# Editing a minibinder against a DUF1289 domain-containing protein

The target is a DUF1289 domain-containing protein.

Target sequence: MPKLPSPCIDVCKYKRAGHCIACSMTKPQKKAFKSLKKEDQRHGFVQLVMAQQAQMGKFRAWPAVYEKKCRKKGVAVPHLPEG

Starting binder: SSIKKLWKKVMKDPKNALELYDFLKKKYGPPKYAKEGEKDLKAAIAAYEKAKSSDEKKKIILLALETLLDLMIGVGVDPKEVKDLADEARDEYG

Predicted starting complex, target first:
Amino acid sequence: MPKLPSPCIDVCKYKRAGHCIACSMTKPQKKAFKSLKKEDQRHGFVQLVMAQQAQMGKFRAWPAVYEKKCRKKGVAVPHLPEG
Amino acid sequence: SSIKKLWKKVMKDPKNALELYDFLKKKYGPPKYAKEGEKDLKAAIAAYEKAKSSDEKKKIILLALETLLDLMIGVGVDPKEVKDLADEARDEYG
Repeated sequence: MPKLPSPCIDVCKYKRAGHCIACSMTKPQKKAFKSLKKEDQRHGFVQLVMAQQAQMGKFRAWPAVYEKKCRKKGVAVPHLPEG
Repeated sequence: SSIKKLWKKVMKDPKNALELYDFLKKKYGPPKYAKEGEKDLKAAIAAYEKAKSSDEKKKIILLALETLLDLMIGVGVDPKEVKDLADEARDEYG
């Protein structure tokens, strides 16, 4: 089963108060994703990142780039959680 | 590069943000969110003209820079160049 890829899109500049300007993750969040062992954990983590992006704003480029990563791996992009 | 020269102008005055935005649209084609990004930049320019303190002006410049970095990523500017431009933003801007 193909795995959800990291929300990281290879910019890795933490200039938004410790958050990456491209994916919104902090450095600890990037490391935490790498340590996840189960697919449901990866799915929930990506949903958390998507919610974080919506709250912080100005992550308009990320959805298309991440969707492309997912498509290359043959996985569906998680839906944004509603609460 | 032309992006770097325009970037430095935006860091001094967000009025220059639309020139950089238009350059990016011309070179890479407009992204699907181009109208939203342009609206954000126009709002920043208008707020900058009305701002009365240097702290207020600095926050407005930062918003314009964040909007432009996101646009550059979206249109496919070389990630190395995006990284370099982000690094040129001073700590007070980033």

Every structure and binding outcome here is a computed prediction, not a measurement.

## D to Q at position 70, G to Q at position 94

Q: The starting design is our first parent. Its D70 touches target F59 and R60 and hydrogen-bonds to the backbone of R60 and A61, while G94 has no stable partner. What do glutamines do?

A: The variant is predicted to bind worse, with no reliable placement. Neutral glutamine may suit backbone NH groups less well than the shorter, charged aspartate.

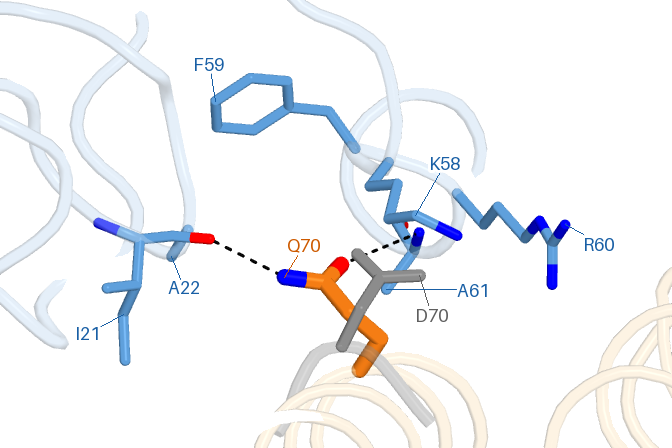
D to Q at position 70 near target F59, R60 and A61, with the old side chain gray, the new orange and target residues blue. Throughout, dashed lines are the polar contacts of just the one model drawn; the description keeps to bonds found in a majority of the models.

## E to M at position 66, A to Q at position 86

Q: Binder E66 rests against target R16, and A86 against target K13. How do methionine and glutamine compare?

A: They bring a predicted loss and an uncertain pose. Removing an acid beside arginine, or crowding alanine's spot, could be responsible.

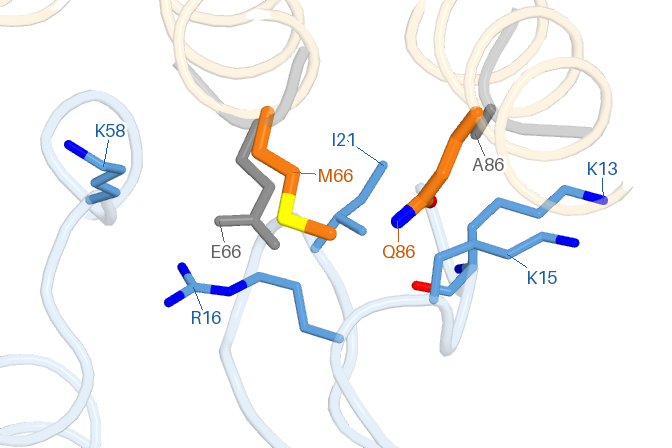
M66 and Q86 overlaid on the parent's pose, near target K13 and R16.

## E to R at position 36, D to E at position 87

Q: Binder E36 and D87 form salt bridges with target R60 and K13, respectively. What if one reverses charge and the other lengthens?

A: The predicted effect is negative. No clear pose emerges, but R36 would plausibly repel target R60.

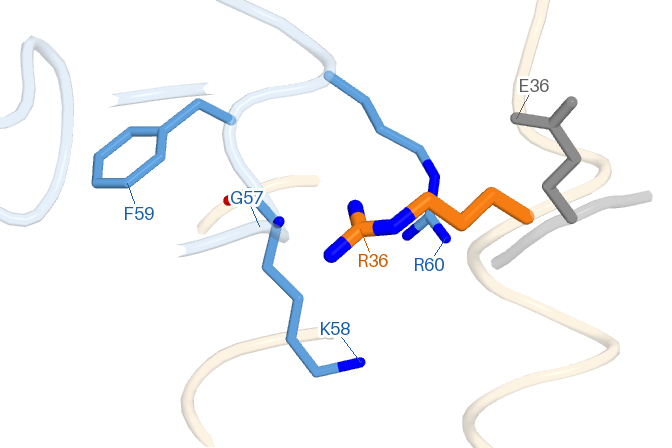
R36 overlaid on the parent's pose, near target K58 and R60.

## I to F at position 73, D to F at position 87

Q: Binder I73 nestles among target V11, A22 and A61, while D87 pairs with target K13. Do aromatic rings fit?

A: The pair is predicted to be harmful, leaving the docking unresolved. F73 may overfill a small hydrophobic patch, and F87 cannot form a salt bridge.

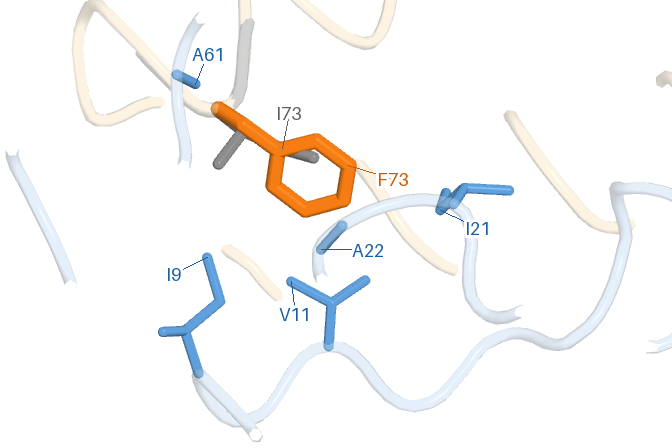
F73 overlaid on the parent's pose, near target V11, A22 and A61.

## L to E at position 63, T to Y at position 67

Q: Binder L63 and T67 only graze target K58. What happens with an acid and a ring there?

A: Predicted binding worsens, and the placement is doubtful. Glutamate seems a natural partner for lysine, so the contacts offer no clear explanation.

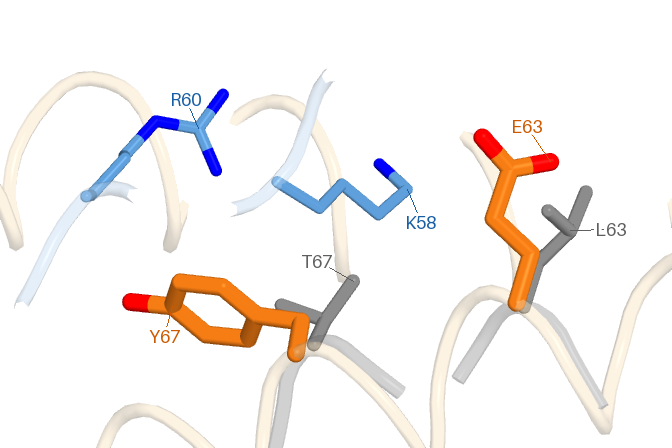
E63 and Y67 overlaid on the parent's pose, near target K58 and R60.

## K to D at position 83, A to N at position 86

Q: Binder K83 lies against target V11 and K13, and A86 also meets K13. How do short polar replacements fare?

A: This is a predicted loss, without a trustworthy pose. Aspartate may lack the reach to cover target V11.

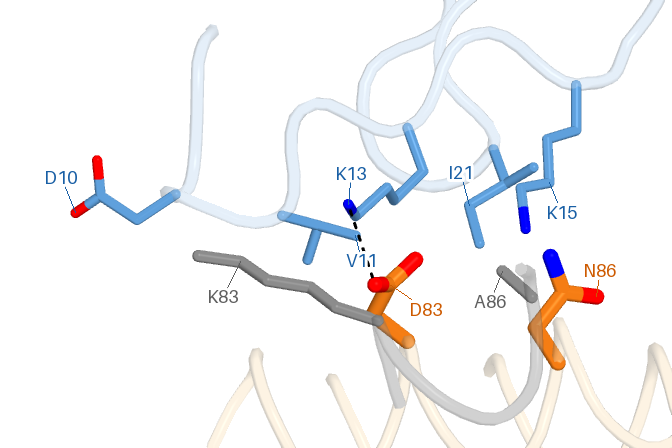
D83 and N86 near target V11 and K13.

## E to Q at position 36, D to W at position 87

Q: Can neutral residues replace the binder acids that pair with target R60 and K13?

A: The variant is predicted to bind worse and finds no convincing position. Giving up those salt bridges is a likely cause, though tryptophan's bulk may contribute.

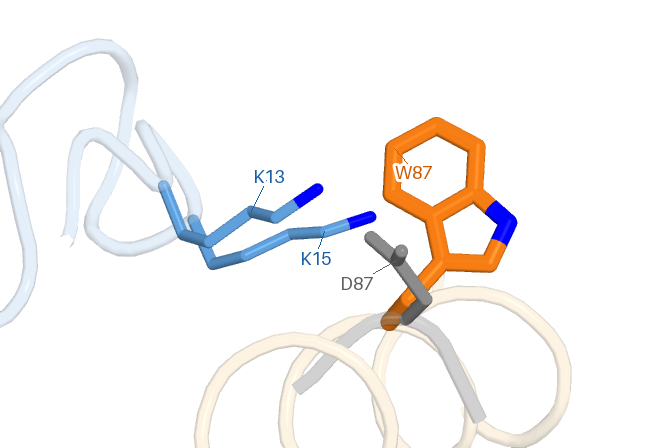
W87 overlaid on the parent's pose, near target K13 and K15.

## Y to M at position 33, L to E at position 63

Q: Y33, in a binder loop, leans on target R60 and A61, while L63 brushes target K58. What follows from replacing both?

A: A predicted loss follows, with the geometry uncertain. Target R60 may prefer a flat ring, but E63 has also appeared in another losing pair.

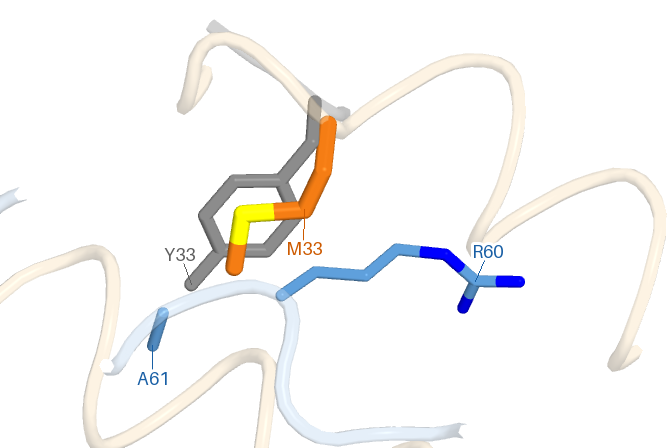
M33 near target R60 and A61.

## L to N at position 63, R to Y at position 90

Q: Binder L63 hardly reaches target K58, and R90 makes no lasting contact. What do asparagine and tyrosine change?

A: They give a large predicted gain, and this variant becomes the parent. N63 hydrogen-bonds to target K58, and Y90 settles against target K15 and I21. Either edit could drive the gain. Together they apparently outweigh losing binder D40's salt bridge to target K58, L69's contact with target I21 and A86's with target K13.

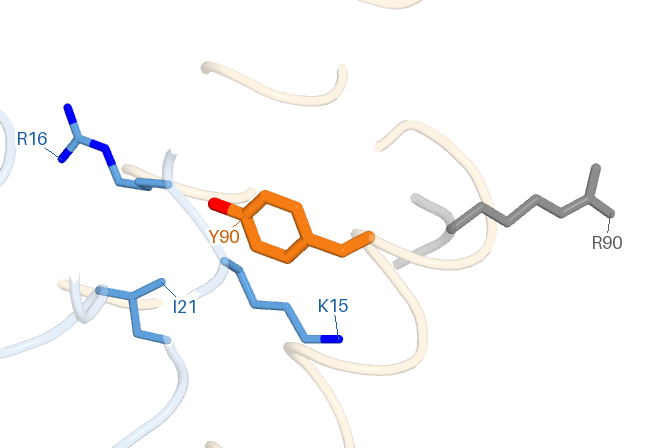
Y90 near target K15, R16 and I21.

## E to D at position 36, D to K at position 40

Q: In this parent, E36 skims target R60, while D40 forms a salt bridge with it. What if the first shortens and the second turns positive?

A: The predicted effect is negative. D36 takes up a salt bridge with R60, but K40 finds no steady partner. A positive charge near that arginine probably offsets the new pairing.

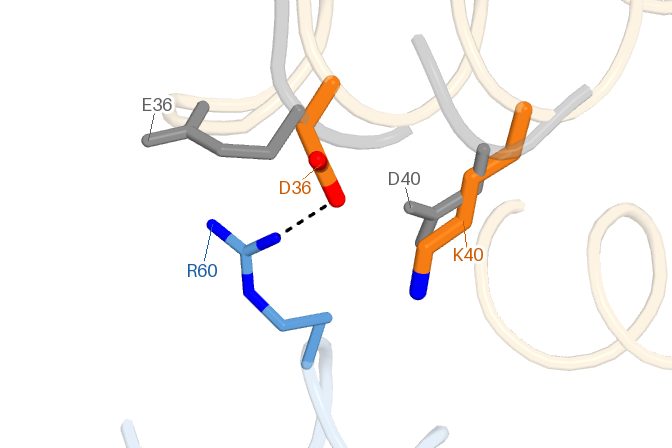
D36 and K40 near target R60.

## D to A at position 70, K to R at position 83

Q: Binder D70 grips the target's K58 to A61 stretch, and K83 touches target V11 and K13. How do alanine and arginine perform?

A: The variant is predicted to bind far worse. R83 keeps those contacts and hydrogen-bonds to target D10's backbone, but A70 merely brushes target A61. Losing aspartate's hydrogen bonds is the likeliest cost.

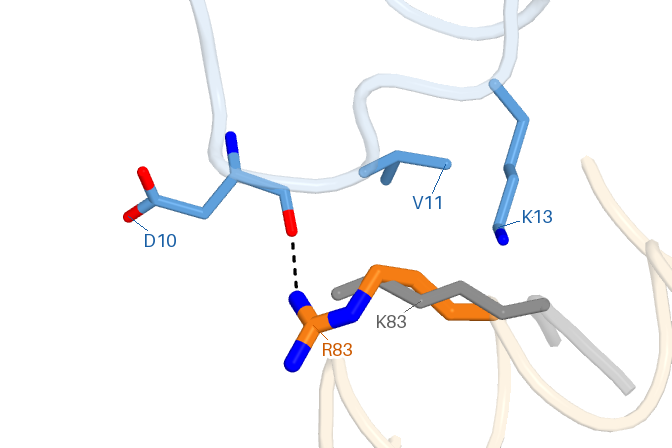
R83 near target D10, V11 and K13.

## A to G at position 86, Y to F at position 90

Q: Binder A86 grazes target I21, and Y90 covers target K15 and I21. Does trimming a methyl and a hydroxyl matter?

A: Yes, the predicted loss is large. F90 keeps tyrosine's partners and adds target K13, which G86 just reaches. Binder E66 and I73 gain target I21 and F59, respectively, but K83 lets go of target V11 and K13. Glycine may loosen the helix, or the missing hydroxyl may shift the ring.

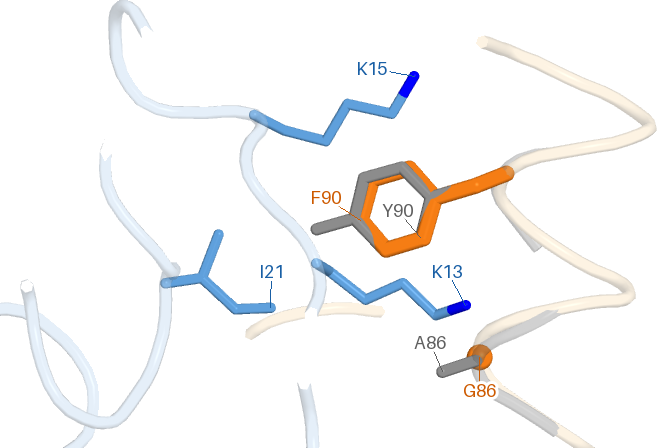
G86 and F90 near target K13, K15 and I21, with the parent overlaid on the new pose.

## E to K at position 66, Y to H at position 90

Q: Binder E66 touches target R16 and salt-bridges target K58, while Y90 sits on target K15 and I21. Can lysine and histidine stand in?

A: They are predicted to be very harmful, and no dependable pose remains. K66 likely repels its positive neighbors, while histidine offers less hydrophobic surface.

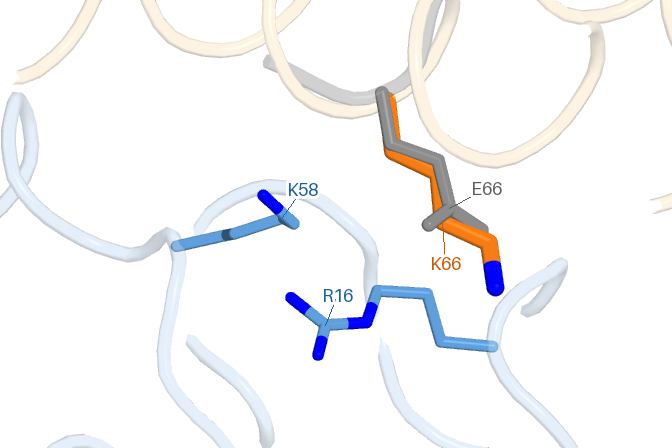
K66 near target R16 and K58.

## N to L at position 63, K to R at position 83

Q: Binder N63 hydrogen-bonds to target K58, and K83 meets target V11 and K13. What does restoring leucine alongside arginine do?

A: It produces a predicted loss. R83 again bonds to target D10's backbone, while L63 scarcely reaches target K58. The missing asparagine bond may matter, although arginine could carry its own cost.

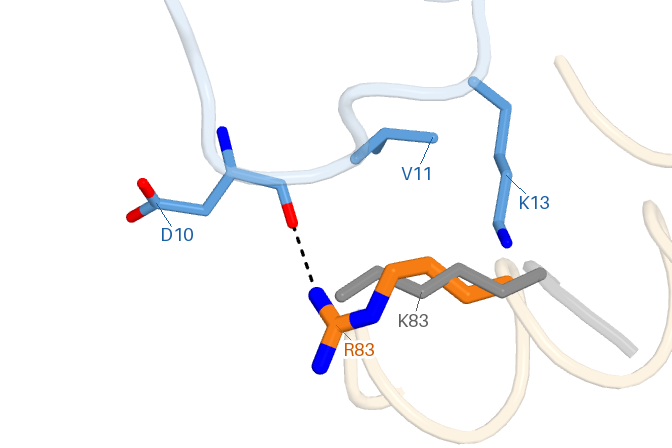
R83 beside target D10, V11 and K13.

## G to V at position 37, K to Q at position 83

Q: Binder G37 has no regular partner, and K83 rests on target V11 and K13. What about valine and glutamine?

A: This variant is predicted to bind better and becomes the parent. Q83 retains lysine's contacts and hydrogen-bonds to target V11's backbone. V37 brushes target R60, binder E36 regains its salt bridge there, and Y33 loses target A61. The new bonds and less positive charge beside target K13 may all help, but neither edit is tested alone.

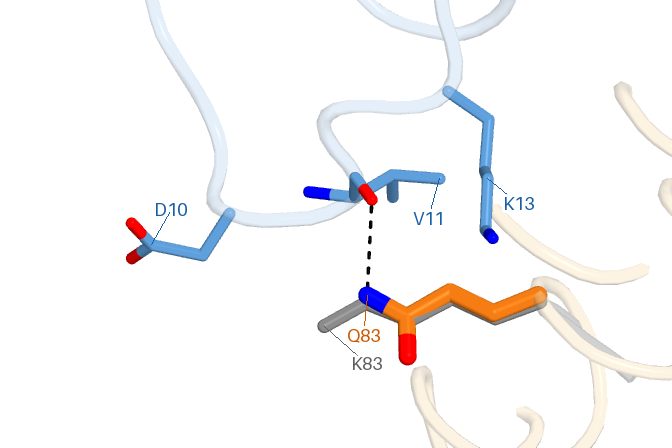
Q83 near target D10, V11 and K13.

## D to T at position 70, D to K at position 87

Q: Binder D70 holds the backbone of target R60 and A61, and D87 pairs with target K13 and K15. How do threonine and lysine compare?

A: The predicted effect is strongly negative. The binder docks differently, with T70 hydrogen-bonding to target Q29 and touching target F45, and K87 grazing target G83. The acids probably help anchor the parent's pose.

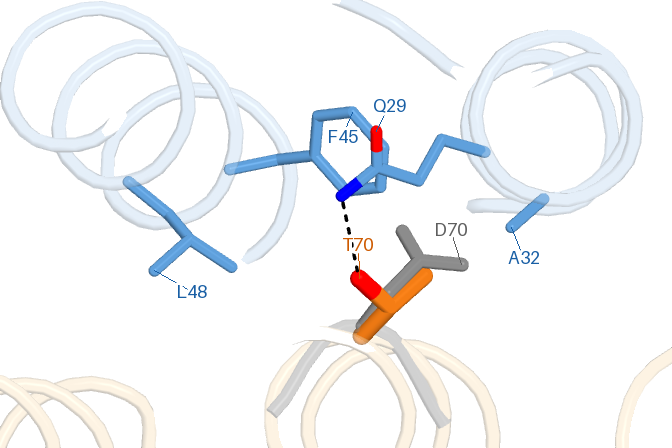
T70 near target Q29 and F45, with the parent overlaid on the new pose.

## What this target wants

The best design is predicted to bind far better than the start. It carries G to V at position 37, L to N at position 63, K to Q at position 83 and R to Y at position 90.

Final binder: SSIKKLWKKVMKDPKNALELYDFLKKKYGPPKYAKEVEKDLKAAIAAYEKAKSSDEKKKIILNALETLLDLMIGVGVDPKEVQDLADEAYDEYG

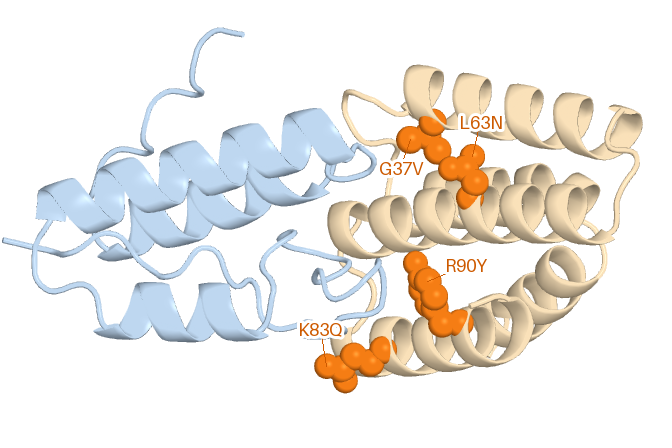
The final complex, with the target pale blue, the binder pale orange and side chains that differ from the start as orange spheres.

The predictions favor acids facing the target's positive loops: binder E36 and D40 at target R60, E66 at target R16 and K58, and D87 at target K13 and K15. They also favor polar side chains placed for hydrogen bonds, with binder D70 and Q83 reaching the target's backbone and N63 reaching its K58.

For packing, they favor binder I73 against target V11, A22 and A61, Y33 against target R60, and Y90 across target K15 and I21.

They disfavor positive charges in place of the interface acids, and variants with a ring at binder position 73 or a replacement for A86 also fare worse. Because every edit comes paired with another, each single-position preference remains an inference.